# Study guide: what arsenate reductase wants from a nanobody

Target, bacterial arsenate reductase: MSATPKVKIYHNPECGTSRNTLALIRNANIEPEIIEYLVNPPSKSELIQLIADAGLTVREAIRKNVDAYHDLELERDDWMDEQLLDFMLQHPILINRPFVVTELGTRLSRPSLK
Binder, the starting nanobody: QVQLVETGGGLVQAGGSLRLSCATSGFTVSKYPTGWYRQAPGKERELVASIFTSGRPYYADSVKGRFTISRDNAKNTISLEMNSLKPDDTAVYYCNILGSGYYSANNWGQGTQVTVSS

Here is the predicted structure of the unmutated complex.
Amino acid sequence: MSATPKVKIYHNPECGTSRNTLALIRNANIEPEIIEYLVNPPSKSELIQLIADAGLTVREAIRKNVDAYHDLELERDDWMDEQLLDFMLQHPILINRPFVVTELGTRLSRPSLK
Amino acid sequence: QVQLVETGGGLVQAGGSLRLSCATSGFTVSKYPTGWYRQAPGKERELVASIFTSGRPYYADSVKGRFTISRDNAKNTISLEMNSLKPDDTAVYYCNILGSGYYSANNWGQGTQVTVSS
């Protein structure tokens, strides 16, 4: 009997990309740890680590097509990273999804083609 | 050159009110998100209220319902009306531009002390 690799997904069940990613993990015969980050958001240090491990800037980890992005004027290019992180934690809908953590690394799983 | 001068602080009893004013120069106040920060001894500076270019305000949970931020575009000023003050509101209060890390890092004023007695 082989050990199942530990996989963690920061999941939004209302998001098609997040659901599709979860399905791909399950089709590989892996049951991941599911973190519904809208209900249980990460700590600031955890969010920083996720973004860094995924090889992203803070801005690349922000979901843009949501009311909070526009209401907080996040399209402006003069925000500091610490301010963006605080907004993401106060408004978890701003956290892009899904982040997937494995023993091999962390990635933000977004479709590149459709 | 950007300058920010805070006034209006003082000593008040718990439950009291103060109105802070931020005189700004070197930028057009309506073109940037701006806000009020506070820093208590031994604590990090925290944003407590902001006003966006649209006029939309934002408040930290600790001050929501008690503080009101406003902007006067003609006077180039930002104000913070503080009601129902608590001892935990004791801090030096600063205004600044939000989001302009380079400019905001170089523009902090002296601040204005707010002390709330029990």

Residues are numbered sequentially along each chain. Every structure here is modelled, and every verdict is a prediction resting on a computed judgment of the interface, not a measurement.

The site combines target helices, which supply Asp71, Leu72, Gln83 and Phe87, with loops that supply Glu73, Arg76, Asp78 and Trp79. In the starting binder, CDR1 offers Lys31 and Pro33 to Arg76, and Pro33 also reaches Trp79. In CDR2, Phe52 lies against Leu72, Glu73, Trp79 and Phe87, Thr53 and Ser54 hydrogen-bond to Glu73, and Arg56 forms a salt bridge with Asp71. In CDR3, Leu98 covers Trp79, while the backbones of Gly99 and Ser100 hydrogen-bond to the target. Each design below is compared with the working design, the best so far.

## Serine in place of Tyr58, threonine in place of Gly101

Tyr58, in CDR2, only grazes the target's His91. Gly101, in CDR3, lies near Asp78 and Met80 without a firm contact. If you have time, can you work out whether this pair gives the target a stronger partner than the starting binder?

Prediction: Yes, a stronger partner. Both replacements carry forward. Ser58 now hydrogen-bonds to Gln90 and His91, while Thr101 still only skims Asp78. Elsewhere, Leu47 gains contact with Phe87 and Tyr103 with Met80, though Lys31 loses its hydrogen bond to Arg76. A small polar side chain probably suits the polar Gln90 and His91, but the pair is not separated.

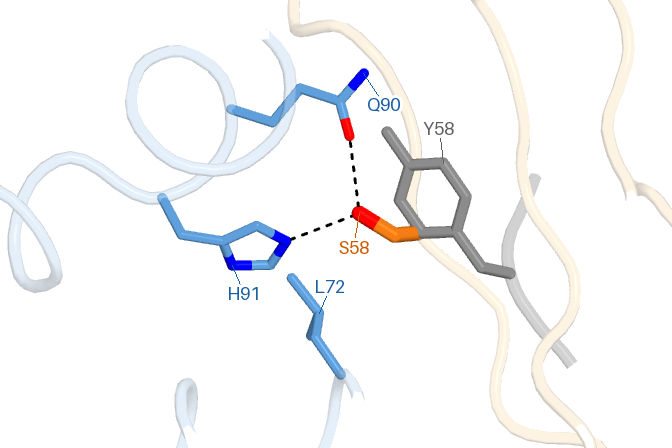
Serine in place of Tyr58, with target residues Leu72, Gln90 and His91; the old side chain is gray, the new one orange and the target blue. These views use one predicted model apiece and draw its polar contacts as dashes; some don't hold up in repeat predictions, and the text doesn't count them.

## Glutamate in place of Phe52

Phe52, in CDR2, rests against the target's Leu72, Glu73, Trp79 and Phe87. Describe the binding consequence of the glutamate replacement.

Prediction: Decline, and a large one. The working design stays as it is. The model finds no reliable placement for Glu52. The likely reason is that a negative charge suits neither the nonpolar surroundings nor the neighboring Glu73.

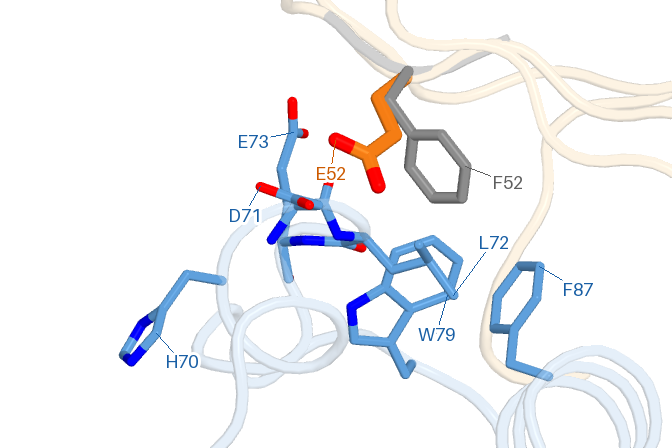
Glutamate in place of Phe52, laid onto the earlier design's pose, near target residues Leu72, Glu73, Trp79 and Phe87.

## Glutamine in place of Ser58

Ser58 now hydrogen-bonds to the target's Gln90 and His91. Glutamine is also polar, but longer. Does it make the binder stick better to the target?

Prediction: No, it makes binding much worse, and Ser58 stays. No trustworthy pose emerges for Gln58. Since polarity is kept, the added length is the likelier problem.

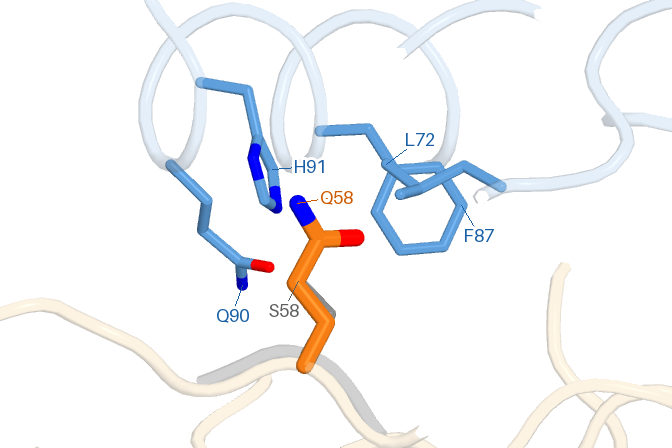
Glutamine in place of Ser58, laid onto the earlier design's pose, near target residues Phe87, Gln90 and His91.

## Threonine in place of Lys31, threonine in place of Ser50

Lys31, in CDR1, sits loosely beside the target's Arg76. Ser50, in CDR2, comes near Phe87 without settling on it. Were the binder to carry both threonines, how would it fare against the working design?

Prediction: Likely better, and both replacements carry forward. Thr50 now rests on Phe87, while Thr31 remains only a loose neighbor of Arg76. In CDR3, Thr101 gains hydrogen bonds to Asp78 through both backbone and side chain, as Ser100 gives up its own bond there and Tyr103 leaves Met80. Threonine's methyl group plausibly helps at Phe87, though the two changes are never tested apart.

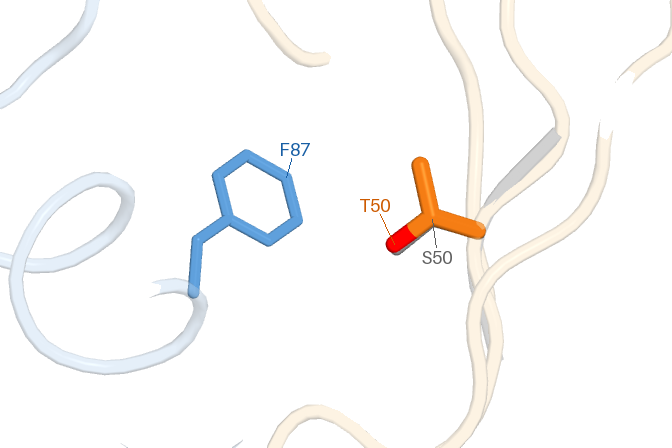
Threonine in place of Ser50, with target residue Phe87.

## Arginine in place of Leu98, aspartate in place of Ser100

Both positions are in CDR3. Leu98 covers the target's Trp79 and Gln83, and Ser100 sits near Asp78. When comparing with the working design, has this version improved binding?

Prediction: No, binding declines sharply, and neither replacement is kept. The model cannot place either new side chain with confidence. Charge is a plausible culprit, since Arg98 replaces a nonpolar contact and Asp100 would sit near a like-charged Asp78, but the shares of blame are unknown.

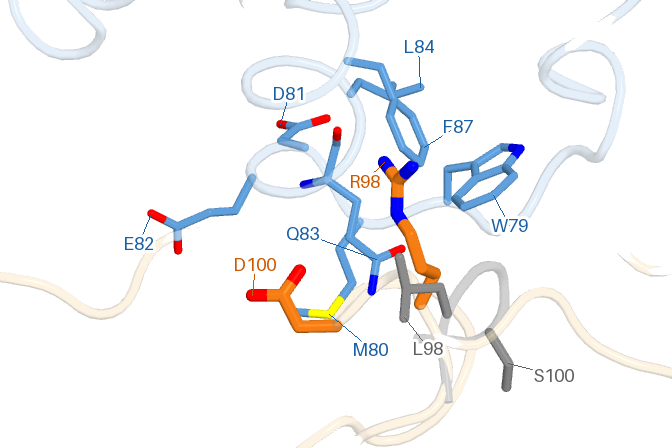
Arginine in place of Leu98 and aspartate in place of Ser100, laid onto the earlier design's pose, near target residues Trp79, Met80 and Gln83.

## Histidine in place of Tyr59

Tyr59, in CDR2, has only a marginal contact with the target's Gln90. Does histidine help or hurt?

Prediction: Hurts, badly, so Tyr59 stays. His59 keeps the same marginal contact, yet losses appear elsewhere: Ser54 drops its hydrogen bond to Glu73, Leu98 leaves Gln83, and Thr101 loses its backbone pairing with Asp78. The direct contacts at position 59 do not explain the result.

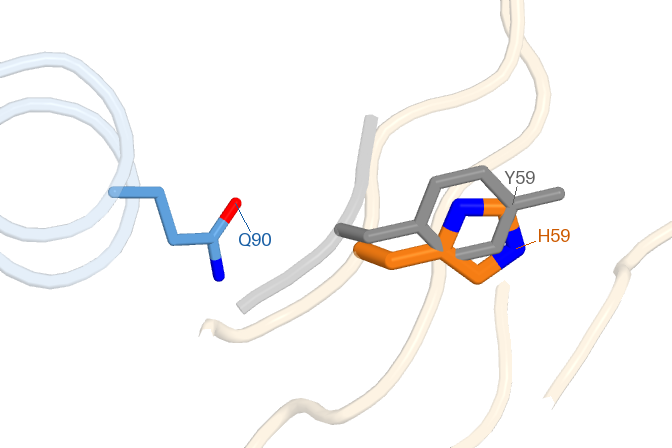
Histidine in place of Tyr59, with target residue Gln90.

## Lysine in place of Thr53, glutamate in place of Gly99

Thr53, in CDR2, touches the target's Glu73 and hydrogen-bonds to it through both backbone and side chain. Gly99, in CDR3, uses its backbone to hydrogen-bond to Gln83. If you have a moment, does this pair make a stronger partner than the working design?

Prediction: No, a far weaker one, and the working design stands. Neither new residue has a dependable pose. Lys53 has the right charge for Glu73, so charge matching alone evidently does not rescue the pair. Glu99 adds bulk and charge where there was no side chain, which may contribute.

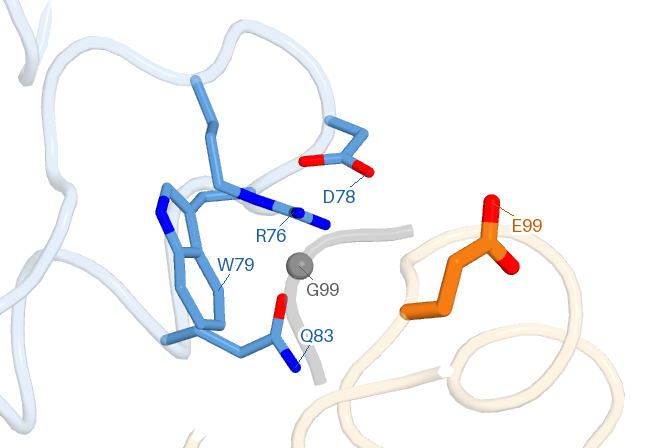
Glutamate in place of Gly99, with target residues Arg76, Asp78, Trp79 and Gln83.

## Arginine in place of Thr53, serine in place of Leu98

Thr53 holds the target's Glu73 as before, and Leu98 covers Trp79 and Gln83. What does this pair do to binding?

Prediction: Decline, again large, with neither replacement kept. The modelled placement is unreliable at both positions. Serine offers much less nonpolar surface to Trp79 than leucine, a likely cost, but Arg53 may matter as much.

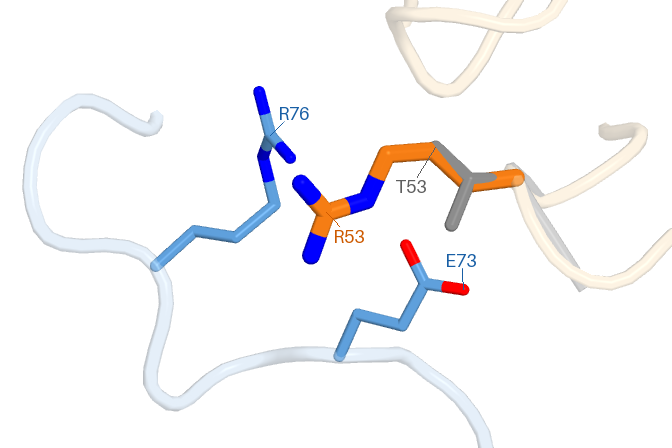
Arginine in place of Thr53, laid onto the earlier design's pose, near target residues Glu73 and Arg76.

## Lysine in place of Phe52, lysine in place of Arg56

Phe52 still rests against the target's Leu72, Glu73, Trp79 and Phe87. Arg56, also in CDR2, touches Asp71 and forms a salt bridge with it. Do the two lysines make the binder stick better?

Prediction: No, they make binding much worse, and both are dropped. No convincing pose forms. Lys56 keeps the positive charge, so the loss of the aromatic ring at position 52 is the more likely cause, though the pair cannot prove it.

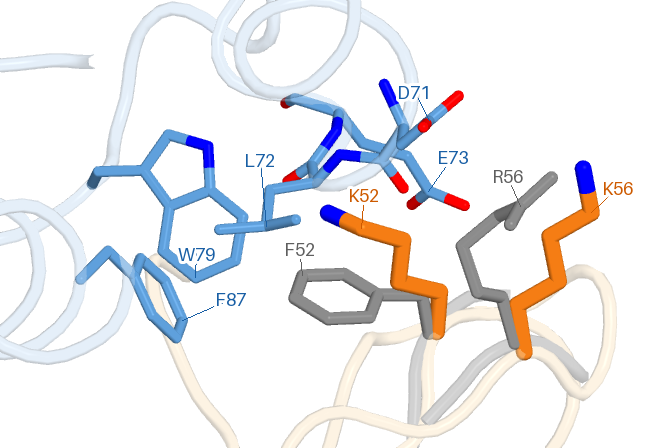
Lysine in place of Phe52 and of Arg56, laid onto the earlier design's pose, near target residues Asp71, Leu72, Glu73, Trp79 and Phe87.

## Tyrosine in place of Ser58, glycine in place of Thr101

This pair restores the starting residues at both positions. Ser58 hydrogen-bonds to the target's Gln90 and His91. Thr101 hydrogen-bonds to Asp78 through backbone and side chain, and touches Met80. How would the binder fare relative to the working design?

Prediction: Likely much worse, so Ser58 and Thr101 remain. Neither restored residue is placed confidently. Glycine has no side chain to replace threonine's hydrogen bonds, a probable part of the loss, but tyrosine's share is not isolated.

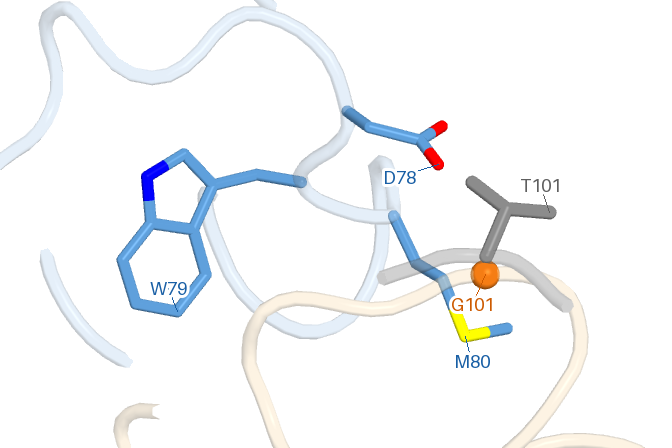
Glycine in place of Thr101, laid onto the earlier design's pose, near target residues Asp78, Trp79 and Met80.

## Isoleucine in place of Pro33, asparagine in place of Ser54

Pro33, in CDR1, lies against the target's Arg76 and Trp79. Ser54, in CDR2, hydrogen-bonds to Glu73 through its backbone. Compared with the working design, has binding improved?

Prediction: No, it declines greatly, and both originals stay. The model gives no secure placement for either newcomer. Isoleucine is still nonpolar and asparagine still polar, so the contacts offer no clear reason.

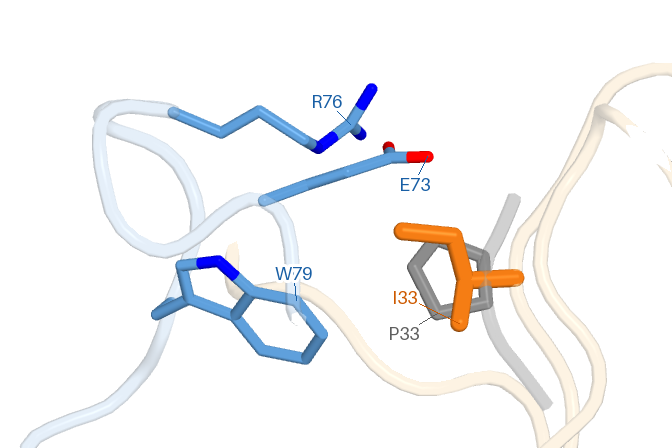
Isoleucine in place of Pro33, with target residues Glu73, Arg76 and Trp79.

## Threonine in place of Ser104

Ser104, in CDR3, touches the target's Met80 and hydrogen-bonds to Gln83. Does threonine help or hurt?

Prediction: Helps, and Thr104 joins the working design. It keeps both contacts, and the framework residue Tyr37 gains a hydrogen bond to Gln83. Threonine retains the hydroxyl and adds a methyl group, which may suit nonpolar Met80.

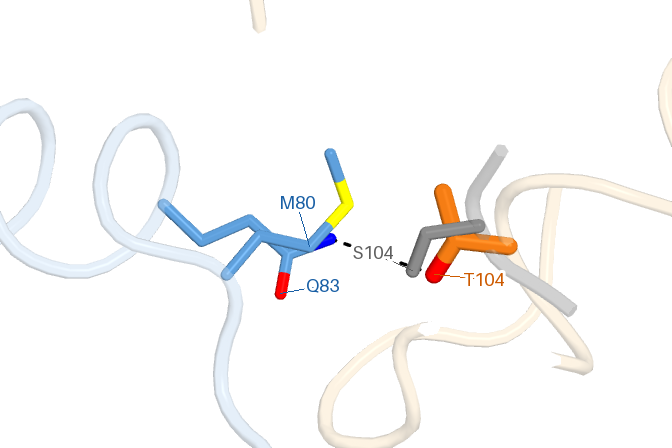
Threonine in place of Ser104, with target residues Met80 and Gln83.

## Phenylalanine in place of Tyr32, arginine in place of Thr53

Tyr32, in CDR1, only skims the target's Arg76, while Thr53 keeps its contact and hydrogen bonds with Glu73. Could this pair be a stronger partner than the working design?

Prediction: No, a much weaker one, and neither replacement is kept. Arg53 does form salt bridges with Glu73 and Asp77, but it also crowds the like-charged Arg76. Phe32 has no lasting contact. Pro33 loses Arg76, while Phe52 and Ser54 lose contacts with Glu73. Gly99 gains a backbone bond to Asp78. The new salt bridges apparently do not repay these losses.

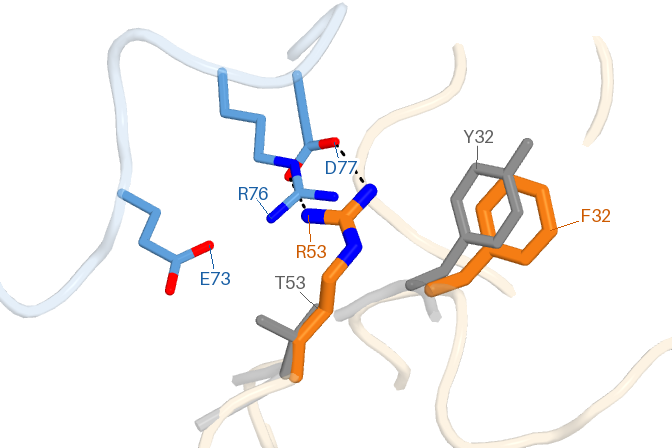
Arginine in place of Thr53 and phenylalanine in place of Tyr32, with target residues Glu73, Arg76 and Asp77.

## Methionine in place of Thr101

Thr101 hydrogen-bonds to the target's Asp78 through backbone and side chain, and touches Met80. Sum up the effect of methionine.

Prediction: Decline, a large one, so Thr101 stays. Met101 holds no stable contact with the target, and Tyr37, Leu98 and Thr104 all lose contacts with Gln83. Methionine lacks the hydroxyl that serves threonine at Asp78, a likely reason.

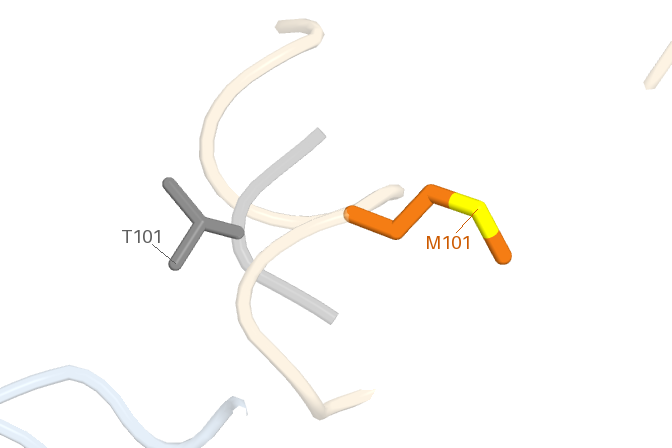
Methionine in place of Thr101, with the old binder laid onto the new pose; no target residue is close enough to be drawn.

## Valine in place of Phe52

Phe52 spans the target's Leu72, Glu73, Trp79 and Phe87. Valine is nonpolar too, but smaller and not aromatic. Does it improve binding?

Prediction: No, it makes binding worse, though not drastically, and Phe52 stays. Val52 still touches Leu72 and Glu73 but no longer Trp79 or Phe87. Leu47 also leaves Phe87, Tyr37 loses its bond to Gln83, and a backbone bond to Asp78 passes from Thr101 to Ser100. Valine is probably too small to cover the whole patch.

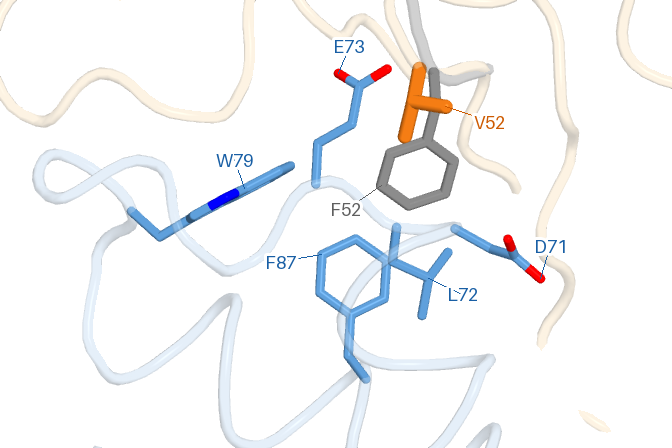
Valine in place of Phe52, with target residues Leu72, Glu73, Trp79 and Phe87.

## Tryptophan in place of Phe52

Phe52 has the same four target neighbors: Leu72, Glu73, Trp79 and Phe87. Tryptophan is aromatic as well, but larger. How would the binder fare with it?

Prediction: Likely much worse than the working design, which keeps Phe52. Trp52 has no reliable pose. As aromaticity is preserved, excess size is the plausible reason.

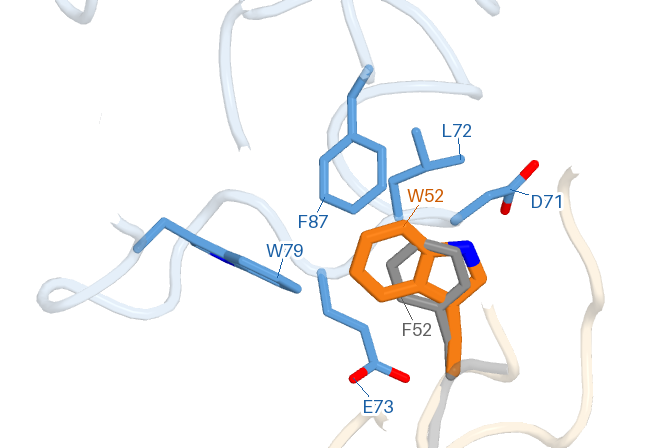
Tryptophan in place of Phe52, laid onto the earlier design's pose, near target residues Leu72, Glu73, Trp79 and Phe87.

## The final design

The overall best is the working design with Thr31, Thr50, Ser58, Thr101 and Thr104, predicted to be far better than the starting binder.

Final binder: QVQLVETGGGLVQAGGSLRLSCATSGFTVSTYPTGWYRQAPGKERELVATIFTSGRPSYADSVKGRFTISRDNAKNTISLEMNSLKPDDTAVYYCNILGSTYYTANNWGQGTQVTVSS

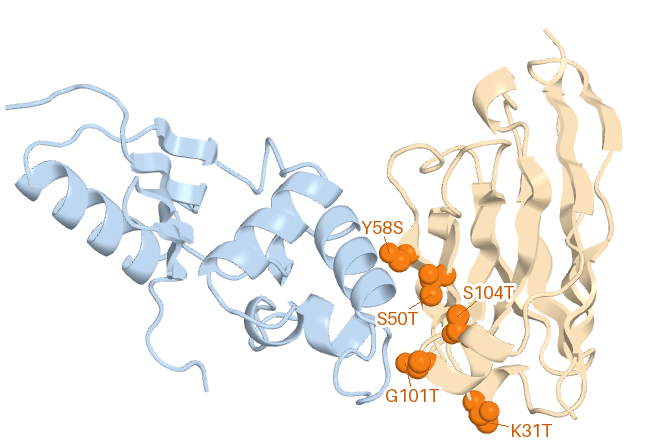
The whole final complex, with the target pale blue, the binder pale orange, and the side chains that differ from the start as orange spheres.

## What this target wants from a binder

The predictions favor phenylalanine at position 52, where it covers Leu72, Trp79 and Phe87. Glutamate, valine and tryptophan each fail there alone, and lysine fails as part of a pair. The patch seems to want an aromatic ring of middling size, without charge.

At position 53, they favor threonine beside Glu73. Lysine and arginine appear only in losing pairs, so the blame is shared, but a positive charge never pays off there. Arg56 is worth keeping for its salt bridge with Asp71, though its only replacement is tested alongside another.

Near Gln90 and His91, a short polar side chain at position 58 looks best: glutamine fails alone, and tyrosine fares poorly in company. In CDR3, Thr101 suits Asp78 and Thr104 suits Met80 and Gln83, each pairing a hydroxyl with a small methyl group. Leu98 appears to supply useful nonpolar cover for Trp79, though its replacements are never isolated.

Keep Tyr59 as well, even though its contacts do not explain why. Above all, avoid judging a replacement by one attractive interaction: a new salt bridge can come with losses across the rest of the interface.